Side-chain swaps in a minibinder against a Pvc16 N-terminal domain-containing protein

The binder covers a largely hydrophobic surface of helices, strands and loops on its target, a Pvc16 N-terminal domain-containing protein from Bacteroidales. All structures and binding effects described here are computed, and none is measured.

Target sequence: MIRKILTYYAGRLDEYLGRTHRQPEGLAMVGLIGTAAEETPNKLVVSLVNLEKEATGDSVYMRSTSGNYAGTLAPLLLNMHIMLAAVYESKRYADSLSVLSDTLEFIQSMPRFETEGHRYTVELVPMSTMDLHNIWTTMGGQYHPSVICKVRGLVIDSGTLVSGSTAAQGNEVSV

Starting minibinder, 72 residues: SKSEELMARFAEYLAGAAREIAESSNGGKFTDESRLKVIMEFLLFLAEANDEDSDRMTKMLMAFQAKQDANN

Predicted starting complex, target first:
């Protein structure tokens, strides 16, 4: 699920940048930041930098027709924090800023998207200069112009049933 | 199977990461640095995963983070 969401979003961004910059495809990608093995793709890199659990309600329980309780655990609602980084060679710094500026326009132009029947929202997250510096320092690379977005709407449904007593689905359901 | 091997490799990675955190000079705390590195490795594992494995790995990661955060 996460990989497909990131790939879809990066693909839509790549299309946007291609129209804006009169350049071949391959202006955006999903990838790691701060990698020493691949110095500079000269692209906008979409990377996952955190997953956090959104506060959710309690488990959903349903009355069974046999008088026992059967239900499902509450779905896991996740927020993805993604970095959108213009990872360019130092001599192409002006290009990186232009690409990041257009990326910001894209974020504002598509605050919602749908893929594979699921809807997601994207919002820019304010980040201090220190926080961005810390991320890049941790990853062991040169700083690149970047922003952080929060993607909401990721749902991991366990499909796990929670038996109340003598439910036919057995005494315990997990994983 | 390839799915079973992938899950075993990811579980082994998380176990290794947990040991590394516990043995770190940071007093076993789950730092932002460690979290970011685990997330980056998770992204690499996702590149090999199908949808079902991806969801399982996501659950494993969230459980791992919760356990490490409880140690803070």
């Amino acid at each position: 699920m996460i990989r497909k969401i990131l790939t879809y979003y990066a693909g839509r961004l790549d299309e946007y940048l291609g129209r804006t910059h009169r350049q071949p495809e391959g202006l955006a990608m999903v990838g790691l930041i701060g990698t020493a093995a691949e110095e500079t793709p000269n692209k906008l890199v979409v990377s996952l930098v955190n997953l956090e659990k959104e506060a959710t309600g309690d488990s959903v329980y349903m009355r069974s027709t046999s008088g026992n309780y059967a239900g499902t655990l509450a779905p896991l609602l996740l927020n993805m924090h993604i970095m959108l980084a213009a990872v360019y060679e130092s001599k192409r710094y002006a290009d990186s800023l232009s690409v990041l500026s257009d990326t910001l326009e894209f974020i504002q132009s598509m605050p919602r998207f749908e893929t594979e029947g699921h809807r997601y929202t994207v919002e820019l997250v304010p980040m201090s200069t220190m926080d961005l510096h810390n991320i890049w320092t941790t990853m062991g690379g040169q700083y690149h112009p970047s922003v952080i977005c929060k993607v909401r709407g990721l749902v991991i449904d366990s499909g796990t049933l929670v038996s109340g007593s003598t439910a036919a689905q057995g005494n315990e359901v997990s994983v | 199977s390839k799915s079973e091997e992938l899950m075993a490799r990811f579980a082994e990675y998380l176990a290794g990461a947990a040991r590394e955190i516990a043995e770190s000079s940071n007093g076993g705390k789950f730092t932002d640095e460690s979290r970011l590195k685990v997330i980056m490795e998770f992204l690499l594992f996702l590149a090999e995963a199908n949808d079902e494995d991806s969801d399982r790995m996501t659950k494993m990661l969230m459980a791992f983070q919760a356990k490490q955060d409880a140690n803070n």

Each candidate is built on the current lead, initially the starting design. Swapped residues always belong to the binder, where positions 33 to 47 lie in helix 2 and positions 51 to 69 in helix 3.

The first candidate has asparagine in place of Leu36, leucine in place of Met40 and valine in place of Leu43, which together cover target Leu32, Val49, Thr138 and Met139. Put simply, the binder is predicted to stick less tightly. Asn36 keeps only target Thr138 and Leu40 shifts toward target Ala36, so lost hydrophobic packing on target Val49 and Met139 is a likely cause.

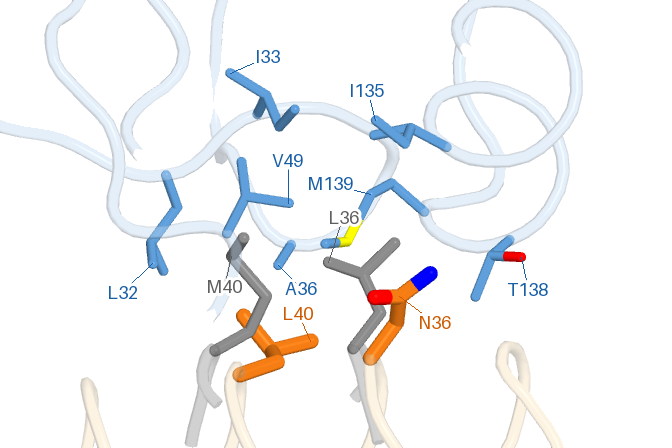
Swaps to Asn36 and Leu40 near target Leu32, Val49 and Met139, with old side chains gray, new ones orange and target residues blue. Each close-up shows one of several predicted models, with close polar atoms joined by dashes; the text follows the consensus of the predictions, so the two can differ.

Proline in place of Leu36, which rests on target Val49, Thr138 and Met139, comes with methionine in place of Lys37 and glycine in place of Ala47, both making little contact. Predicted affinity falls sharply. No reliable pose emerges, plausibly because proline and glycine destabilize helix 2.

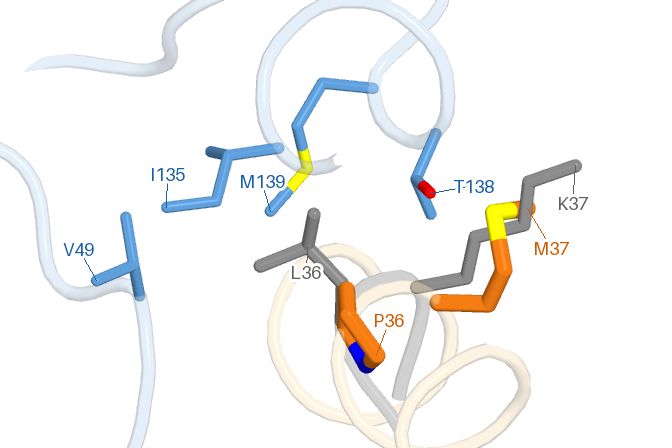
Swaps to Pro36 and Met37, with target Val49, Thr138 and Met139.

Phenylalanine goes in place of Gln65, which hydrogen-bonds to the backbone of target Leu51. Modelled binding is improved, and this candidate becomes the current lead. Phe65 only grazes that leucine, so the contacts do not explain the gain.

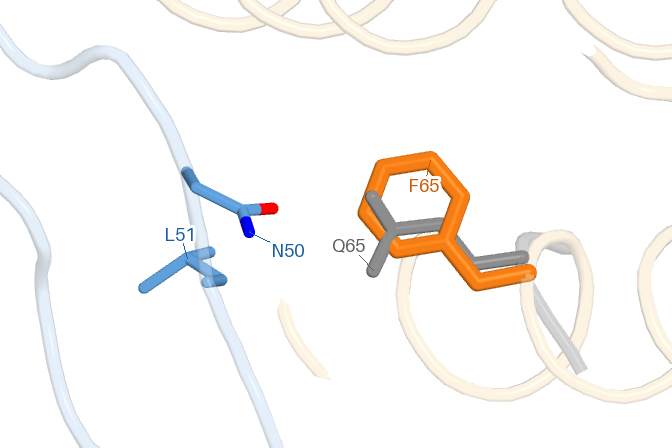
The swap to Phe65, with target Asn50 and Leu51.

Another candidate has phenylalanine in place of Met40, tyrosine in place of both Phe42 and Asp55, and glutamine in place of Met62. The originals touch target Met139, Ile2, Ile156 and Leu76, respectively, among others. Against the current lead, its computed binding is far worse. Its placement is uncertain, and added bulk or polarity could be responsible.

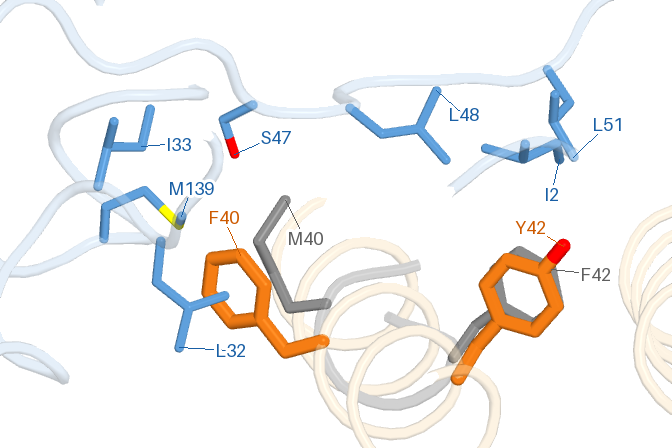
Swaps to Phe40 and Tyr42, with target Ile2, Leu48 and Met139.

Arginine in place of Leu36 joins asparagine in place of Asp51 and glycine in place of Asp55, altering contacts with the target's Val49 patch, Lys4 and Ile156. The binder is expected to hold far less tightly. It finds no dependable pose, perhaps because a charge enters a hydrophobic patch while a salt bridge disappears.

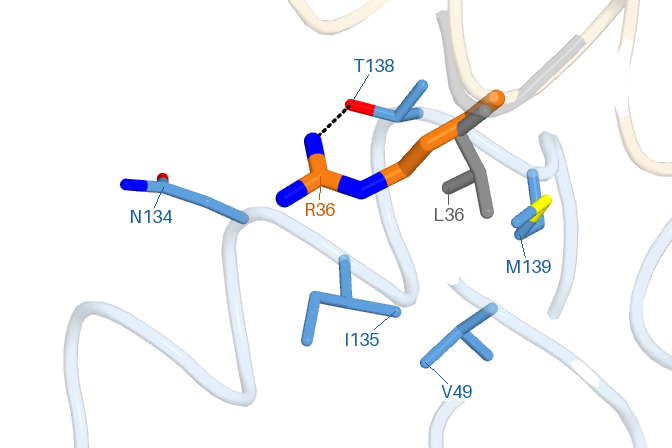
The swap to Arg36, with target Val49, Ile135 and Met139.

Glutamate in place of Arg35 and phenylalanine in place of Leu61 change residues that brush target Leu51. With them come proline in place of Asp51, the partner of target Lys4, and lysine in place of Arg56, which has no steady contact. Computed affinity drops steeply. The pose is unresolved, and losing the salt bridge may contribute.

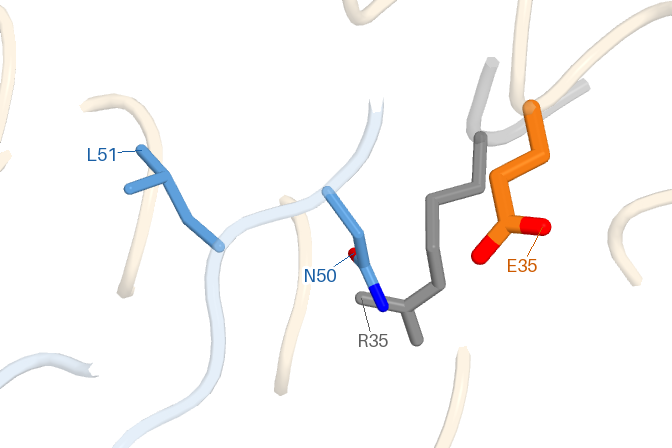
The swap to Glu35, overlaid on the earlier design's pose, with target Asn50 and Leu51.

Leucine in place of Asp51 changes only the residue salt-bridged to target Lys4. Predicted binding is impaired. The leucine still touches that lysine but cannot pair with its charge, which probably explains the loss. Binder Met40 and Met62 also lose contact with target Val49 and Glu52, respectively.

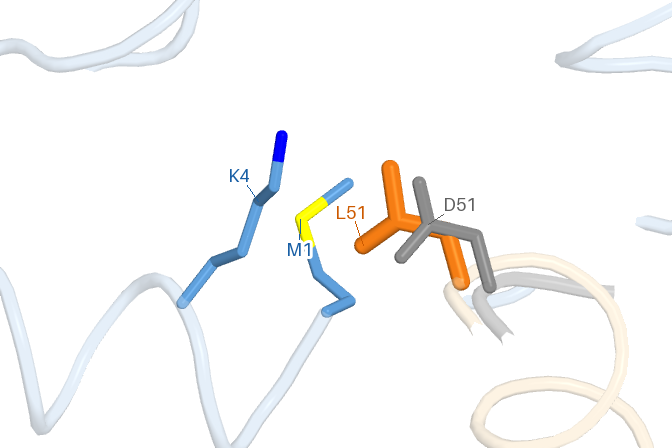
The swap to leucine at binder position 51, with target Met1 and Lys4.

The next candidate has leucine in place of both Glu33 and Met62, glutamate in place of Asp51 and tryptophan in place of Leu61. The originals meet target Thr138, Lys4 and the Leu51, Leu76 and Leu78 cluster. Its modelled binding is judged far worse. No clear pose forms; branched leucine may fit the cluster less well than flexible methionine, but no swap is isolated.

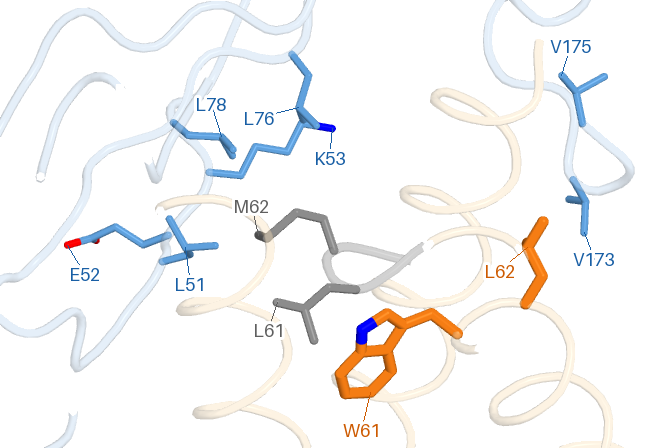
Swaps to Trp61 and Leu62, overlaid on the earlier design's pose, with target Leu51, Leu76 and Leu78.

Asparagine goes in place of Met40, which lies against target Val49 and Met139, arginine in place of Lys59, against target Ile156, and glutamate in place of the noncontacting Asp69. The binder is predicted to stick about as before, so the lead stands. Asn40 keeps only target Met139, while Arg59 adds target Leu76 and a hydrogen bond to the backbone of target Ile156. Gains and losses may cancel.

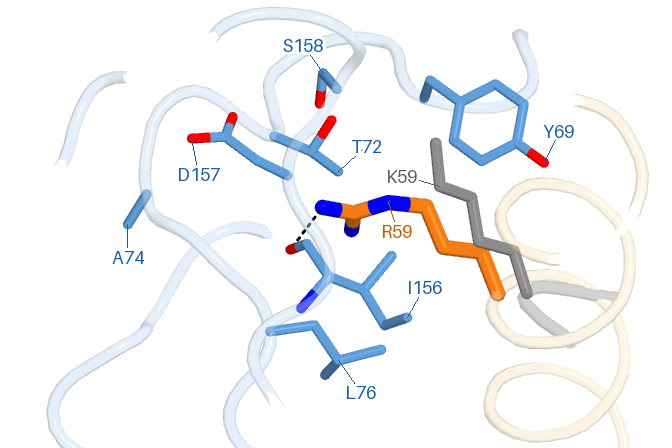
The swap to Arg59, with target Leu76 and Ile156.

Aspartate in place of Ser25, a loop residue without steady contact, accompanies glutamine in place of Met40 and arginine in place of Leu43, which cover target Val49, Met139, Leu32 and Leu48. Expected affinity falls. Arg43 adds hydrogen bonds to target Ser47 and the Gly31 backbone, but these may not repay placing a charge against leucines. Gln40 also loses target Val49.

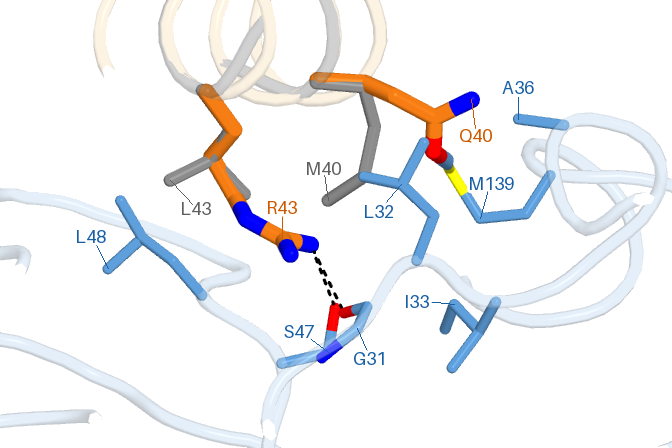
Swaps to Gln40 and Arg43, with target Gly31, Leu32, Ser47 and Met139.

Tyrosine goes in place of Ile39, Leu46 and Thr58, which touch the target's Leu48 to Asn50 strand, Ile2 and Ile156, and valine in place of Met40, beside target Met139. Computed binding is severely impaired. The binder has no settled placement, possibly because the rings crowd the interface.

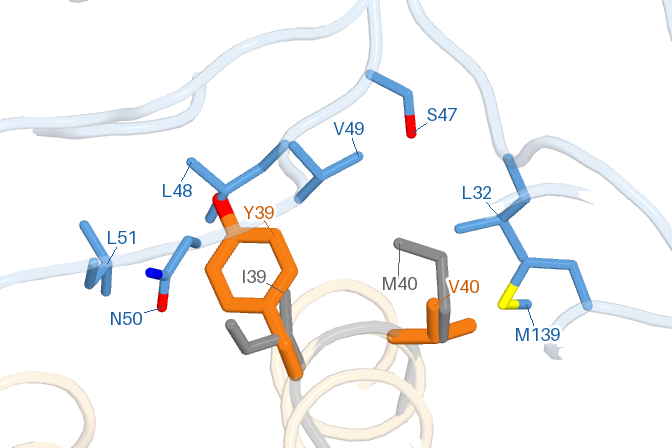
Swaps to Tyr39 and Val40, overlaid on the earlier design's pose, with target Leu48, Val49 and Met139.

Phenylalanine in place of Lys37, leucine in place of Ile39 and tyrosine in place of Phe42 alter contacts with target Thr138, Leu48 to Asn50, and Ile2. This candidate's predicted binding is far worse than the lead's. Phe37 only skims the threonine, Leu39 keeps the strand, Tyr42 trades target Leu48 for Leu51, and binder Met40 loses target Val49. The hydroxyl may suit this nonpolar site poorly, though these modest shifts hardly explain so large a loss.

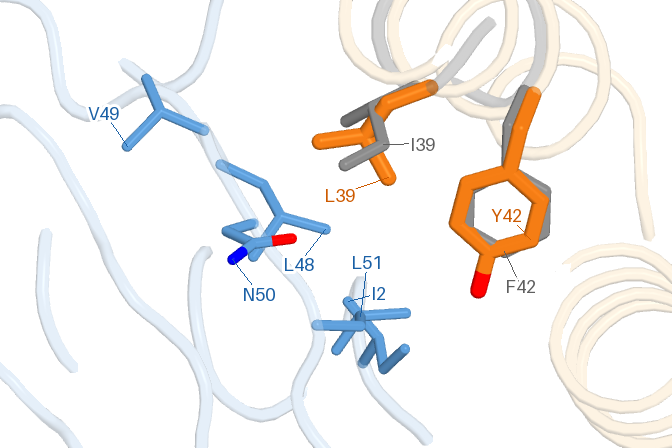
Swaps to Leu39 and Tyr42, with target Ile2, Leu48 and Leu51.

A further candidate has alanine in place of Glu33, on target Thr138, methionine in place of Leu43, on target Leu32 and Leu48, and arginine in place of Lys59, on target Ile156. It is predicted to stick more tightly and becomes the current lead. Ala33 and Met43 keep the same partners, while Arg59 moves to target Leu76. Better nonpolar fit is plausible, but no single swap can take the credit.

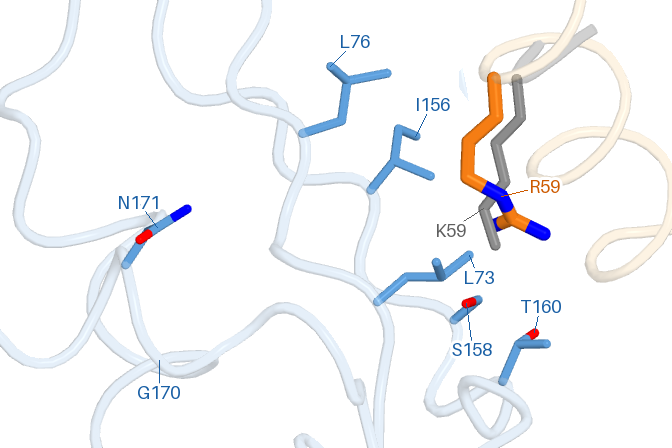
The swap to Arg59, with target Leu76, Ile156 and Ser158.

Glutamate in place of Leu36 and histidine in place of Ile39, both on target Val49, join phenylalanine in place of Leu46, on target Ile2, and tryptophan in place of Arg59, on target Leu76. Modelled affinity plunges. No trustworthy pose remains, and polar groups at hydrophobic contacts are a likely contributor.

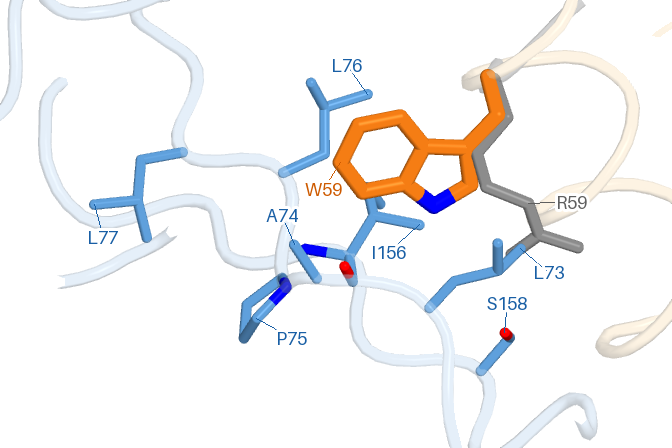
The swap to Trp59, overlaid on the earlier design's pose, with target Leu76 and Ile156.

Phenylalanine alone goes in place of Met40, which contacts target Val49 and Met139. Predicted binding is roughly preserved, and the lead is unchanged. The ring meets target Leu32, Ile33 and Met139, suggesting a tolerant position where one hydrophobic contact can replace another.

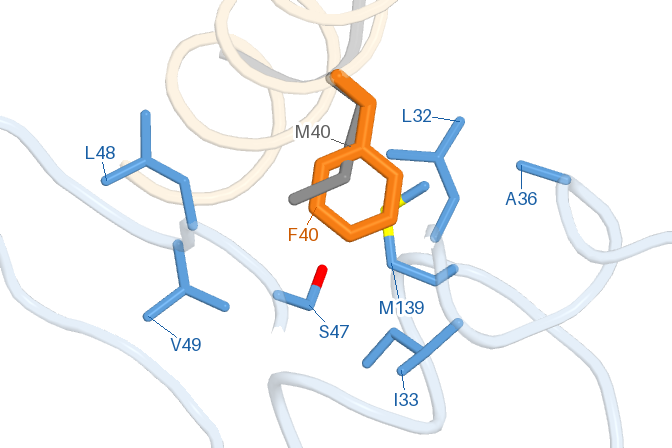
The swap to Phe40, with target Leu32, Ile33 and Met139.

Asparagine in place of Met40, on target Val49 and Met139, and valine in place of Leu46, on target Ile2, come with aspartate in place of both Asn50, a noncontacting loop residue, and Ser54, which brushes target Met1. Computed binding is judged better, and all four swaps are kept. Asn40 meets target Leu32 and Met139. Val46 packs against target Arg3 and forms a backbone hydrogen bond with it, while Asp50 grazes it. Asp54 hydrogen-bonds to the backbone of target Met1, Ile2 and Arg3. A carboxylate suits the exposed amides at the start of a helix, which may explain the gain, although that swap is not isolated.

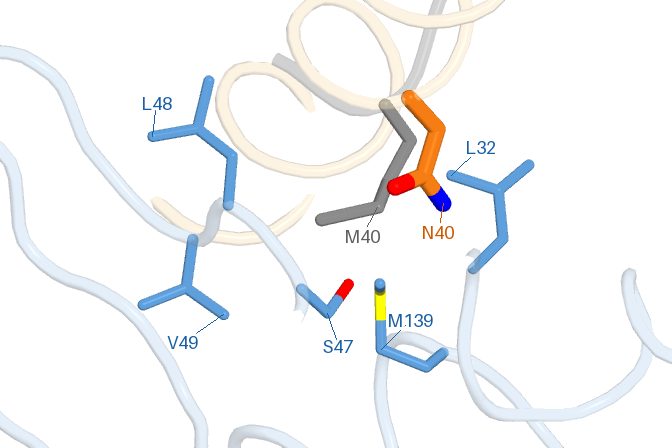
The swap to Asn40, with target Leu32, Val49 and Met139.

This candidate is the best overall, with predicted binding far better than the starting design's and a confidently modelled interface. It carries Ala33, Asn40, Met43, Val46, Asp50, Asp54, Arg59 and Phe65.

Final sequence: SKSEELMARFAEYLAGAAREIAESSNGGKFTDASRLKVINEFMLFVAEADDEDDDRMTRMLMAFFAKQDANN

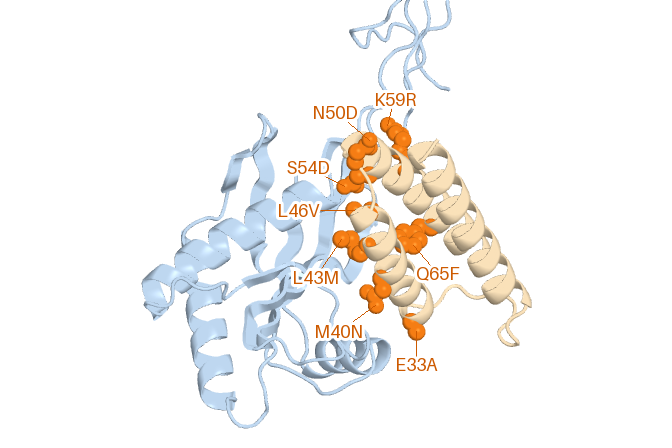
The final complex, with the target pale blue, the binder pale orange and side chains that differ from the start as orange spheres.

The predictions favor a hydrophobic binder face: Leu36 against target Val49, Ile135 and Met139; Ile39, Phe42 and Met43 around target Leu48; and Met62 among target Leu51, Leu76 and Leu78. They also favor acidic residues at the target's amino terminus, with binder Asp51 pairing with target Arg3 and Lys4 and binder Asp54 accepting hydrogen bonds from the backbone. Binder Asp55, Thr58 and Arg59 cover target Ile156, Phe65 helps for unclear reasons, and position 40 accepts varied side chains. The predictions disfavor removing Asp51 and, on the evidence of combined swaps only, polar residues or proline at binder position 36, replacements for Ile39 or Met62, tyrosine at 42 and arginine at 43.